Scientist: The site on this YdhG-like domain-containing protein from Caulobacter segnis mixes greasy side chains, exposed backbone and positive charges. How can a nanobody satisfy them together?

The target sequence is: MVQSKATSVDDFMLEVSAERRPALDRLRALCLRTFGAEHELMAFGMPAYGPPKLPWIAFNSQKQHISLYAGQSALEAHADRLAGVDHGKGCVRWRRPEAMDFDLIAEMLEHVQARVRGA

The starting nanobody, numbered sequentially along its chain, is: QVQLQESGGGLVQAGGSLRLSCAASGRTSSINGMGWFRQAPGKEREFVAAINWDLGLANYADSVKGRFTISRDNAKNTVYLQMNSLKPEDTAVYYCAAILLSRSPYNERYWGQGTQVTVSS

Modelled complex:
Amino acid sequence: MVQSKATSVDDFMLEVSAERRPALDRLRALCLRTFGAEHELMAFGMPAYGPPKLPWIAFNSQKQHISLYAGQSALEAHADRLAGVDHGKGCVRWRRPEAMDFDLIAEMLEHVQARVRGA
Amino acid sequence: QVQLQESGGGLVQAGGSLRLSCAASGRTSSINGMGWFRQAPGKEREFVAAINWDLGLANYADSVKGRFTISRDNAKNTVYLQMNSLKPEDTAVYYCAAILLSRSPYNERYWGQGTQVTVSS
Repeated sequence: MVQSKATSVDDFMLEVSAERRPALDRLRALCLRTFGAEHELMAFGMPAYGPPKLPWIAFNSQKQHISLYAGQSALEAHADRLAGVDHGKGCVRWRRPEAMDFDLIAEMLEHVQARVRGA
Repeated sequence: QVQLQESGGGLVQAGGSLRLSCAASGRTSSINGMGWFRQAPGKEREFVAAINWDLGLANYADSVKGRFTISRDNAKNTVYLQMNSLKPEDTAVYYCAAILLSRSPYNERYWGQGTQVTVSS
């Protein structure tokens, strides 16, 4: 897997295609509102939120899809809403940006934030 | 509190393989990640590999990339380190570490007792 060499999320966003840029800008905005700018960094070659080596959330724009790594606990908590959506145990994928459900994404991010606050 | 128990260390010829395991018990629901550090005689403890518990994403020290693979079994609260193509310089005590979820800059970190890996030439 080719990882971005960008050292900031601003630089990463310059690599995103024009087609996907508005959706990834929106996703970034949700992450910033949920976790705060002080937690934004590059990890695993992608925008991430949380501690540097162990972020809570990450997202990417890959050749065939947009990926959100919201984690196994968030995906399991929203399994009924993920029926018919391409996903693994901890990652949700969308081939087209218009397929992204930003209400569901916001709920998954808040699930993660609640786990962090409850720790 | 989290208790960590390593296993799987031993003596192996250069070029060989070992698989380390580390089982976590106690307050495991808050684990954010687990990983491995190692310490050779006369040297400081150094990072080897870590896996993000919920995301499943791993990172590695440059010296072990392509040879070592970290994985996890969340149901068993266990992390594994598959070590292939071992070299004498991999000889060290390997320590399991667990890091708990926290918004604080001071993450709680717990260590195992260590397991010896010795690679003979």

Colleague: All structures and outcomes here are computed estimates, and none has been measured. Replacements are always in the nanobody, and I flag the target's residues as such.

Scientist: Should threonine in place of Ser29, histidine in place of Asn32 and glycine in place of Leu55 go into affinity maturation?

Colleague: No; predicted binding falls sharply. In CDR1, Thr29 stays peripheral and His32 adds contacts. But CDR2's Leu55 lies against target Trp56, Ile57 and Tyr69, and glycine gives up that hydrophobic packing, a plausible cost.

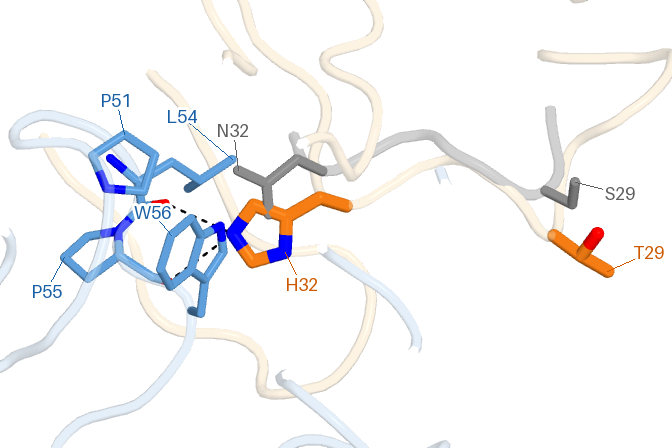
Positions 32 (histidine) and 29 (threonine) with target Leu54, Pro55 and Trp56; old side chains are gray, new ones orange and target residues blue. In every panel, a dashed line is a polar contact in that particular model; only those that persist from model to model count as bonds in the text.

Scientist: Which way do lysine in place of Leu57 and tyrosine in place of Asn107 shift affinity?

Colleague: Steeply downward, with no reliable complex predicted. Asn107 in CDR3 only grazes the target, whereas Leu57 rests on target Phe44 and Tyr69, where a charge may be unwelcome.

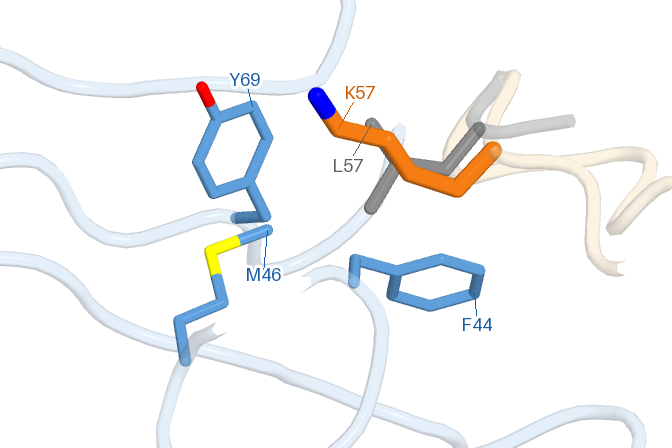
Lysine at 57 with target Phe44, Met46 and Tyr69.

Scientist: Are threonine in place of Ala58, glycine in place of Ser102 and aspartate in place of Asn107 an improvement?

Colleague: No, a predicted regression. All sit at the interface's edge, and Asp107 loses a faint contact with target Pro51. That hardly explains the drop.

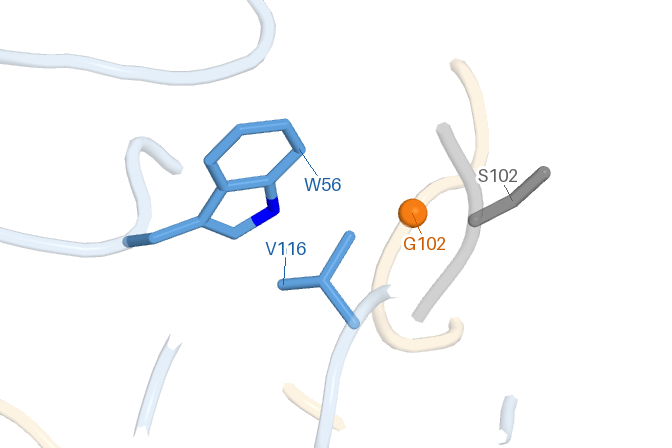
Glycine at 102 with target Trp56 and Val116.

Scientist: Would tryptophan in place of Leu101 and aspartate in place of Ser102 be preferred over the current lead?

Colleague: No, the lead is predicted to bind far better, and the variant finds no dependable pose. Leu101 leans on target Arg115, while Ser102 skirts target Trp56 and Val116. Bulk or charge may fit poorly there.

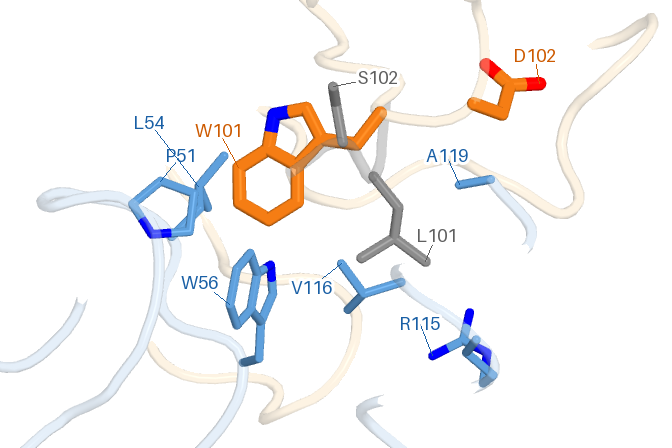
Tryptophan at 101 and aspartate at 102, laid onto the earlier pose, with target Trp56, Arg115 and Val116.

Scientist: Do isoleucine in place of Asp54 and glycine in place of Arg103 leave binding intact?

Colleague: No, predicted binding suffers badly and the placement is uncertain. Asp54 hydrogen-bonds to target Gln72 and Ser73 and forms a salt bridge with target Arg115, which isoleucine cannot. Glycine also removes Arg103's reach to target Trp56 and Val116.

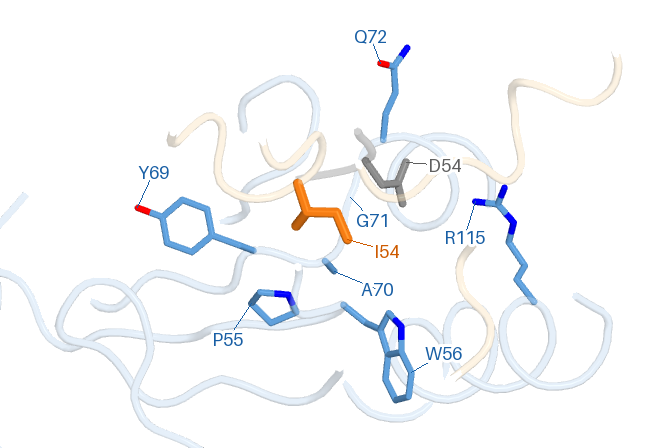
Isoleucine at 54 with target Gly71, Gln72 and Arg115.

Scientist: True or false: tyrosine in place of Asn52 and threonine in place of Leu55 weaken binding.

Colleague: True, greatly, and no convincing complex is predicted. Asn52 hydrogen-bonds to target Pro55's backbone, where tyrosine may crowd, and threonine offers less hydrophobic surface than Leu55.

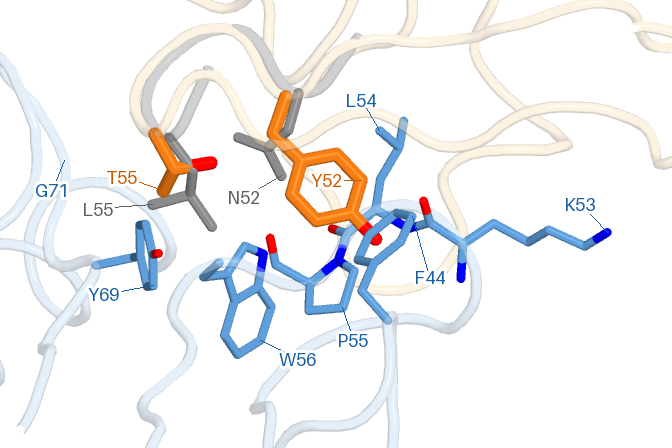
Tyrosine at 52 and threonine at 55 with target Pro55, Trp56 and Tyr69.

Scientist: Should tyrosine in place of Asn32 and methionine in place of Arg103 go forward?

Colleague: No; predicted binding is much weaker. Tyr32 gains contacts along target Leu54 to Trp56. Met103 reaches target Arg117 but lacks arginine's hydrogen bonds to target Phe35 and Gln113. Neither can be blamed separately.

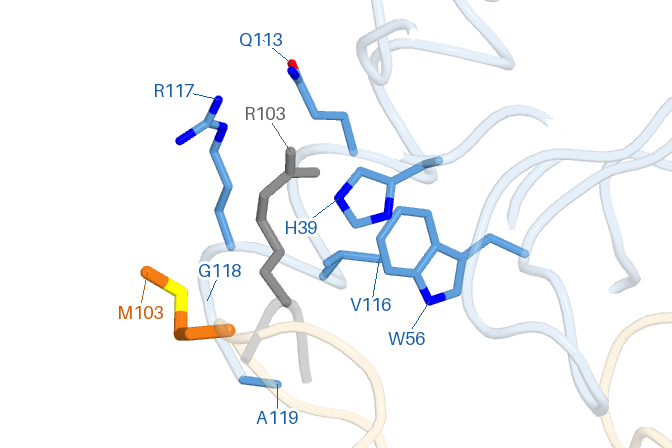
Methionine at 103 with target Gln113, Val116 and Arg117.

Scientist: Where do arginine in place of Asp54 and threonine in place of Ala58 take affinity?

Colleague: Far downward in the prediction, with no settled pose. Ala58 is marginal, but reversing Asp54's charge probably turns attraction to target Arg115 into repulsion.

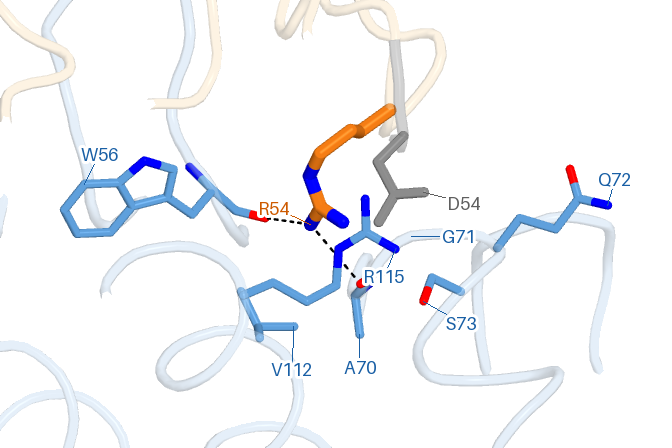
Arginine at 54 with target Gln72, Ser73 and Arg115.

Scientist: Do arginine in place of Asn52, tyrosine in place of Leu57 and phenylalanine in place of Leu101 improve binding?

Colleague: No, a large predicted regression, without a trustworthy complex. Each enlarges a residue already touching the target, so crowding is plausible.

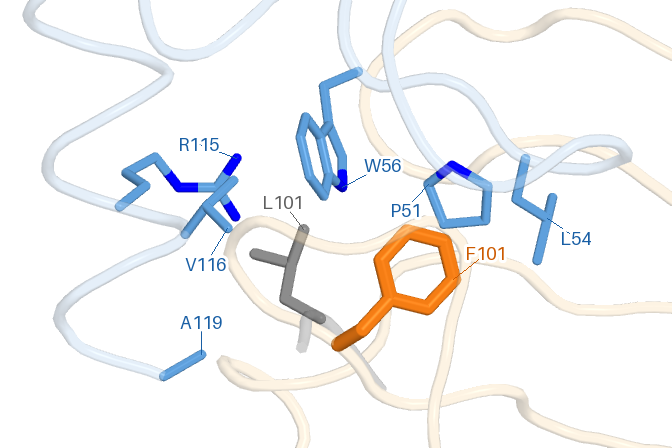
Phenylalanine at 101, laid onto the earlier pose, with target Arg115 and Val116.

Scientist: Would glycine in place of Ser102 and glutamate in place of Asn107 beat the current lead?

Colleague: No; predicted binding is about equal, so the lead stays. Both positions remain peripheral. Arg103 loses its contacts with target Phe35, Trp56 and Gln113, which suggests those are dispensable.

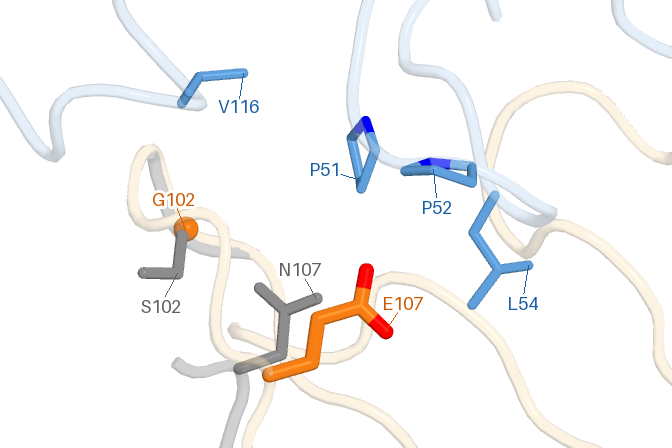
Glycine at 102 and glutamate at 107 with target Pro51 and Val116.

Scientist: Does binding survive alanine in place of Leu57 and threonine in place of Leu101?

Colleague: No, it is predicted to be severely impaired. Ala57 keeps target Phe44 but loses target Tyr69, and Thr101 leaves target Arg115. The pose shifts and Asp54 sheds hydrogen bonds, so the leucines may brace CDR2's position.

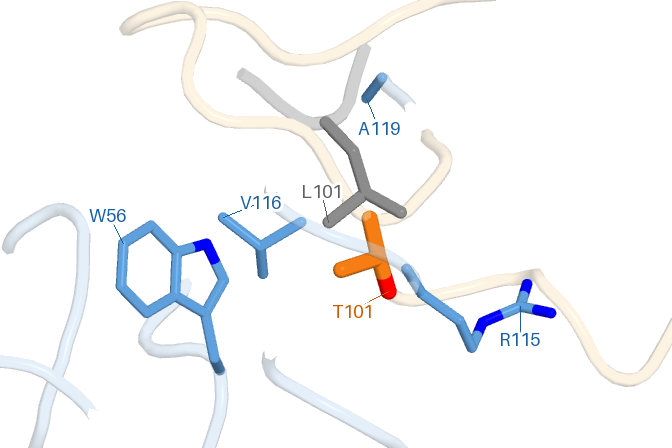
Threonine at 101 with target Trp56, Arg115 and Val116.

Scientist: True or false: phenylalanine in place of Trp53, leucine in place of Gly56 and glycine in place of Ser104 loosen binding.

Colleague: False; predicted binding tightens, making this the current lead. None of the old residues touches the target steadily. Now Leu56 meets target Gln72 and Lys89, and Phe53's backbone hydrogen-bonds to that glutamine, while Gly104 stays clear. The wider CDR2 footprint may explain the gain.

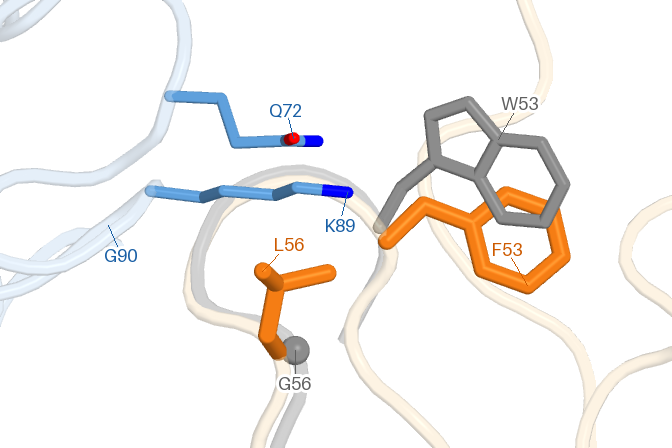
Leucine at 56 and phenylalanine at 53 with target Gln72 and Lys89.

Scientist: Should asparagine in place of Gly33, with isoleucine in place of both Leu55 and Leu57, be adopted?

Colleague: No; predicted binding collapses and no firm pose emerges. Isoleucine is still hydrophobic, but its earlier branch may fit the target's aromatic patch poorly. Asn33 might also crowd target Leu54.

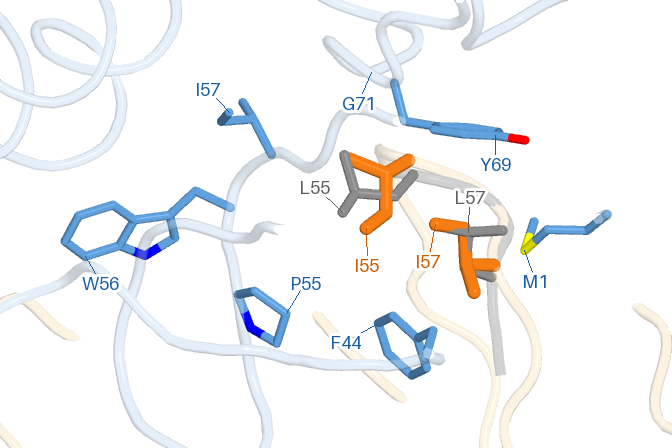
Isoleucines at 55 and 57 with target Phe44, Trp56 and Tyr69.

Scientist: How does affinity move with glycine in place of Leu56, threonine in place of Ala58 and aspartate in place of Glu108?

Colleague: Sharply downward, by prediction. Gly56 abandons target Gln72 and Lys89, and Phe53's hydrogen bond disappears. The other positions show unchanged contacts, which points toward Leu56 mattering, though Thr58 has accompanied other losses.

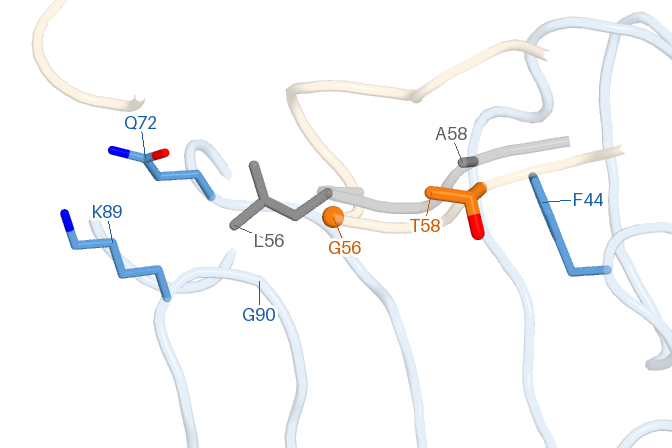
Glycine at 56 and threonine at 58 with target Phe44, Gln72 and Lys89.

Scientist: Are glutamine in place of Asn32, leucine in place of Asp54 and phenylalanine in place of Leu57 an advance?

Colleague: No, a major predicted setback, with the placement unresolved. Leucine cannot supply Asp54's salt bridge, and the larger side chains may disturb Asn32's bond to target Arg115 and Leu57's fit.

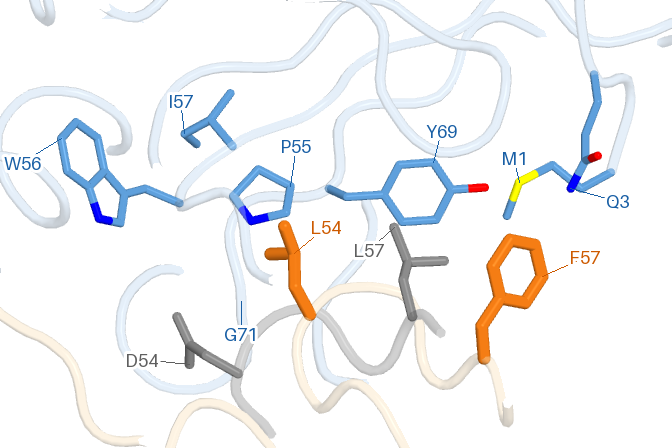
Leucine at 54 and phenylalanine at 57 with target Trp56, Tyr69 and Gly71.

Scientist: Would tryptophan in place of Ala50 and serine in place of Arg103 be preferable?

Colleague: No, the current lead is expected to bind far better. Trp50 makes no lasting contact, and framework Phe47 loses target Lys53. Serine seems too short to cover target Val116 and Arg117 as arginine does.

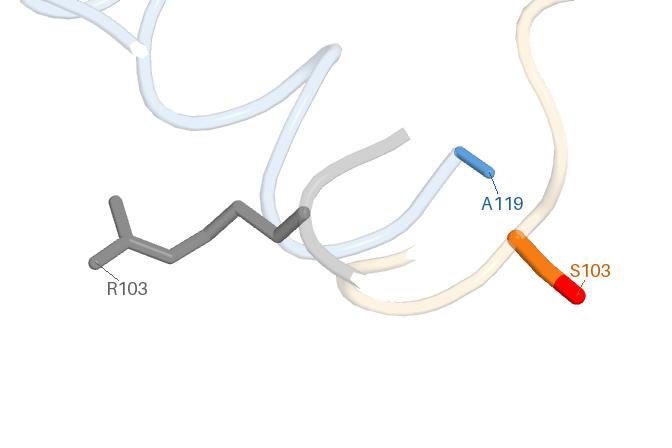
Serine at 103 with target Ala119, the old binder laid onto the new pose.

Scientist: Do tyrosine in place of Asn32 and serine in place of Asn52 preserve binding?

Colleague: Yes, and they improve it in the prediction, so both are kept. Tyr32 stays against target Leu54, gives up the bond to target Arg115, and takes over Asn52's bond to target Pro55's backbone. The smaller Ser52 may make room for it, which could explain why Tyr32 fares differently beside Asn52 and Met103.

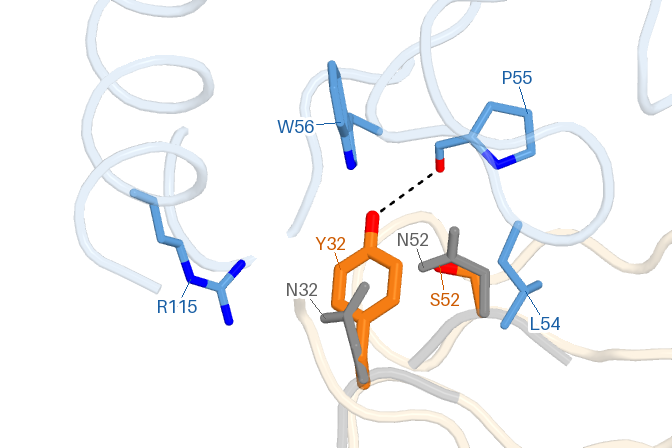
Tyrosine at 32 and serine at 52 with target Leu54, Pro55 and Arg115.

Scientist: True or false: tyrosine in place of Phe53 and threonine in place of Tyr106 reduce affinity.

Colleague: False; predicted affinity rises, and this becomes the current lead. Tyr53 keeps the backbone bond to target Gln72. Unlike Tyr106, Thr106 touches target Lys53, which also gains framework Phe37 and a salt bridge from Glu108. Removing bulk perhaps lets that lysine settle in.

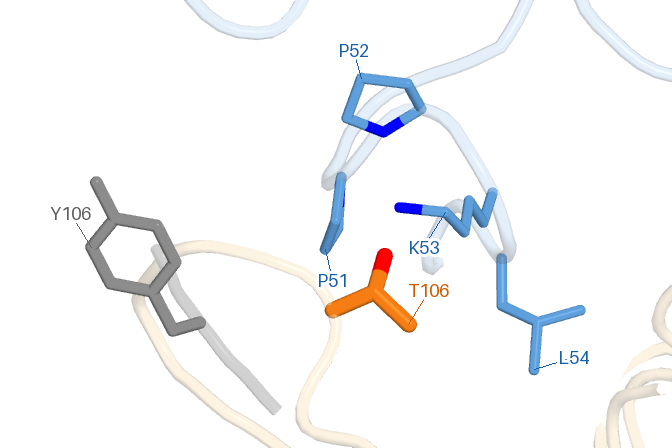
Threonine at 106 with target Lys53, the old binder laid onto the new pose.

Scientist: Should asparagine in place of Tyr32 and tyrosine in place of Leu55 be carried forward?

Colleague: No; predicted binding drops heavily. Asn32 lacks the tyrosine's hold on target Leu54 and Pro55. Tyr55 makes new contacts but leaves target Trp56 and Ile57, while Tyr53 and Leu56 lose target Gln72, suggesting a displaced loop.

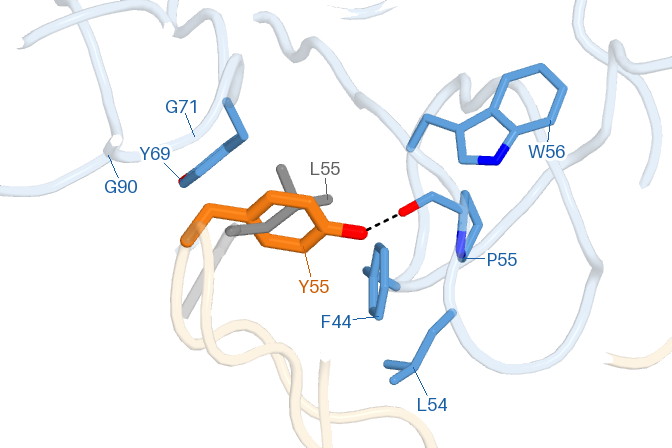
Tyrosine at 55 with target Phe44, Pro55 and Tyr69.

Scientist: Which design comes out best, and what does this target want?

Colleague: The lead from round eighteen, carrying Tyr32, Ser52, Tyr53, Leu56, Gly104 and Thr106, has a confidently modelled interface and is predicted to bind far better than the start.

Its sequence is: QVQLQESGGGLVQAGGSLRLSCAASGRTSSIYGMGWFRQAPGKEREFVAAISYDLLLANYADSVKGRFTISRDNAKNTVYLQMNSLKPEDTAVYYCAAILLSRGPTNERYWGQGTQVTVSS

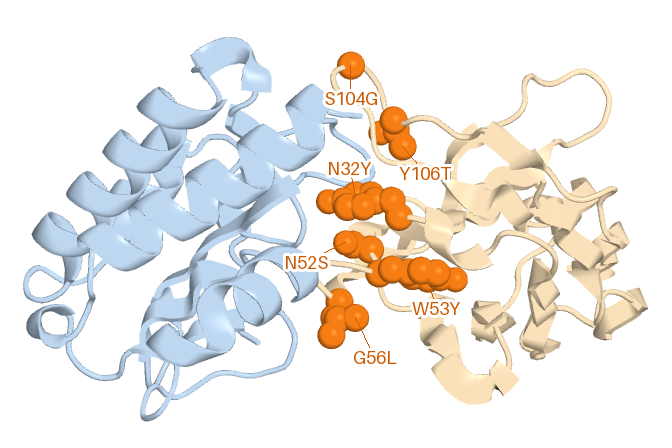
The final complex, target pale blue and binder pale orange, with side chains that differ from the start as orange spheres.

Colleague: The predictions favor a CDR2 core: acidic Asp54 facing target Arg115, Leu55 and Leu57 on the hydrophobic patch around target Phe44 and Tyr69, and Leu56 against target Gln72. They favor Tyr32 paired with a small Ser52 beside target Leu54 and Pro55. In CDR3, Leu101 and the long Arg103 cover target Arg115 to Arg117, while compact Thr106 and acidic Glu108 join the framework phenylalanines around target Lys53.

They disfavor removing the charge at 54, shortening Arg103, or changing the size, branching or polarity of the core leucines. Since the replacements come in groups, each single-position preference remains an inference.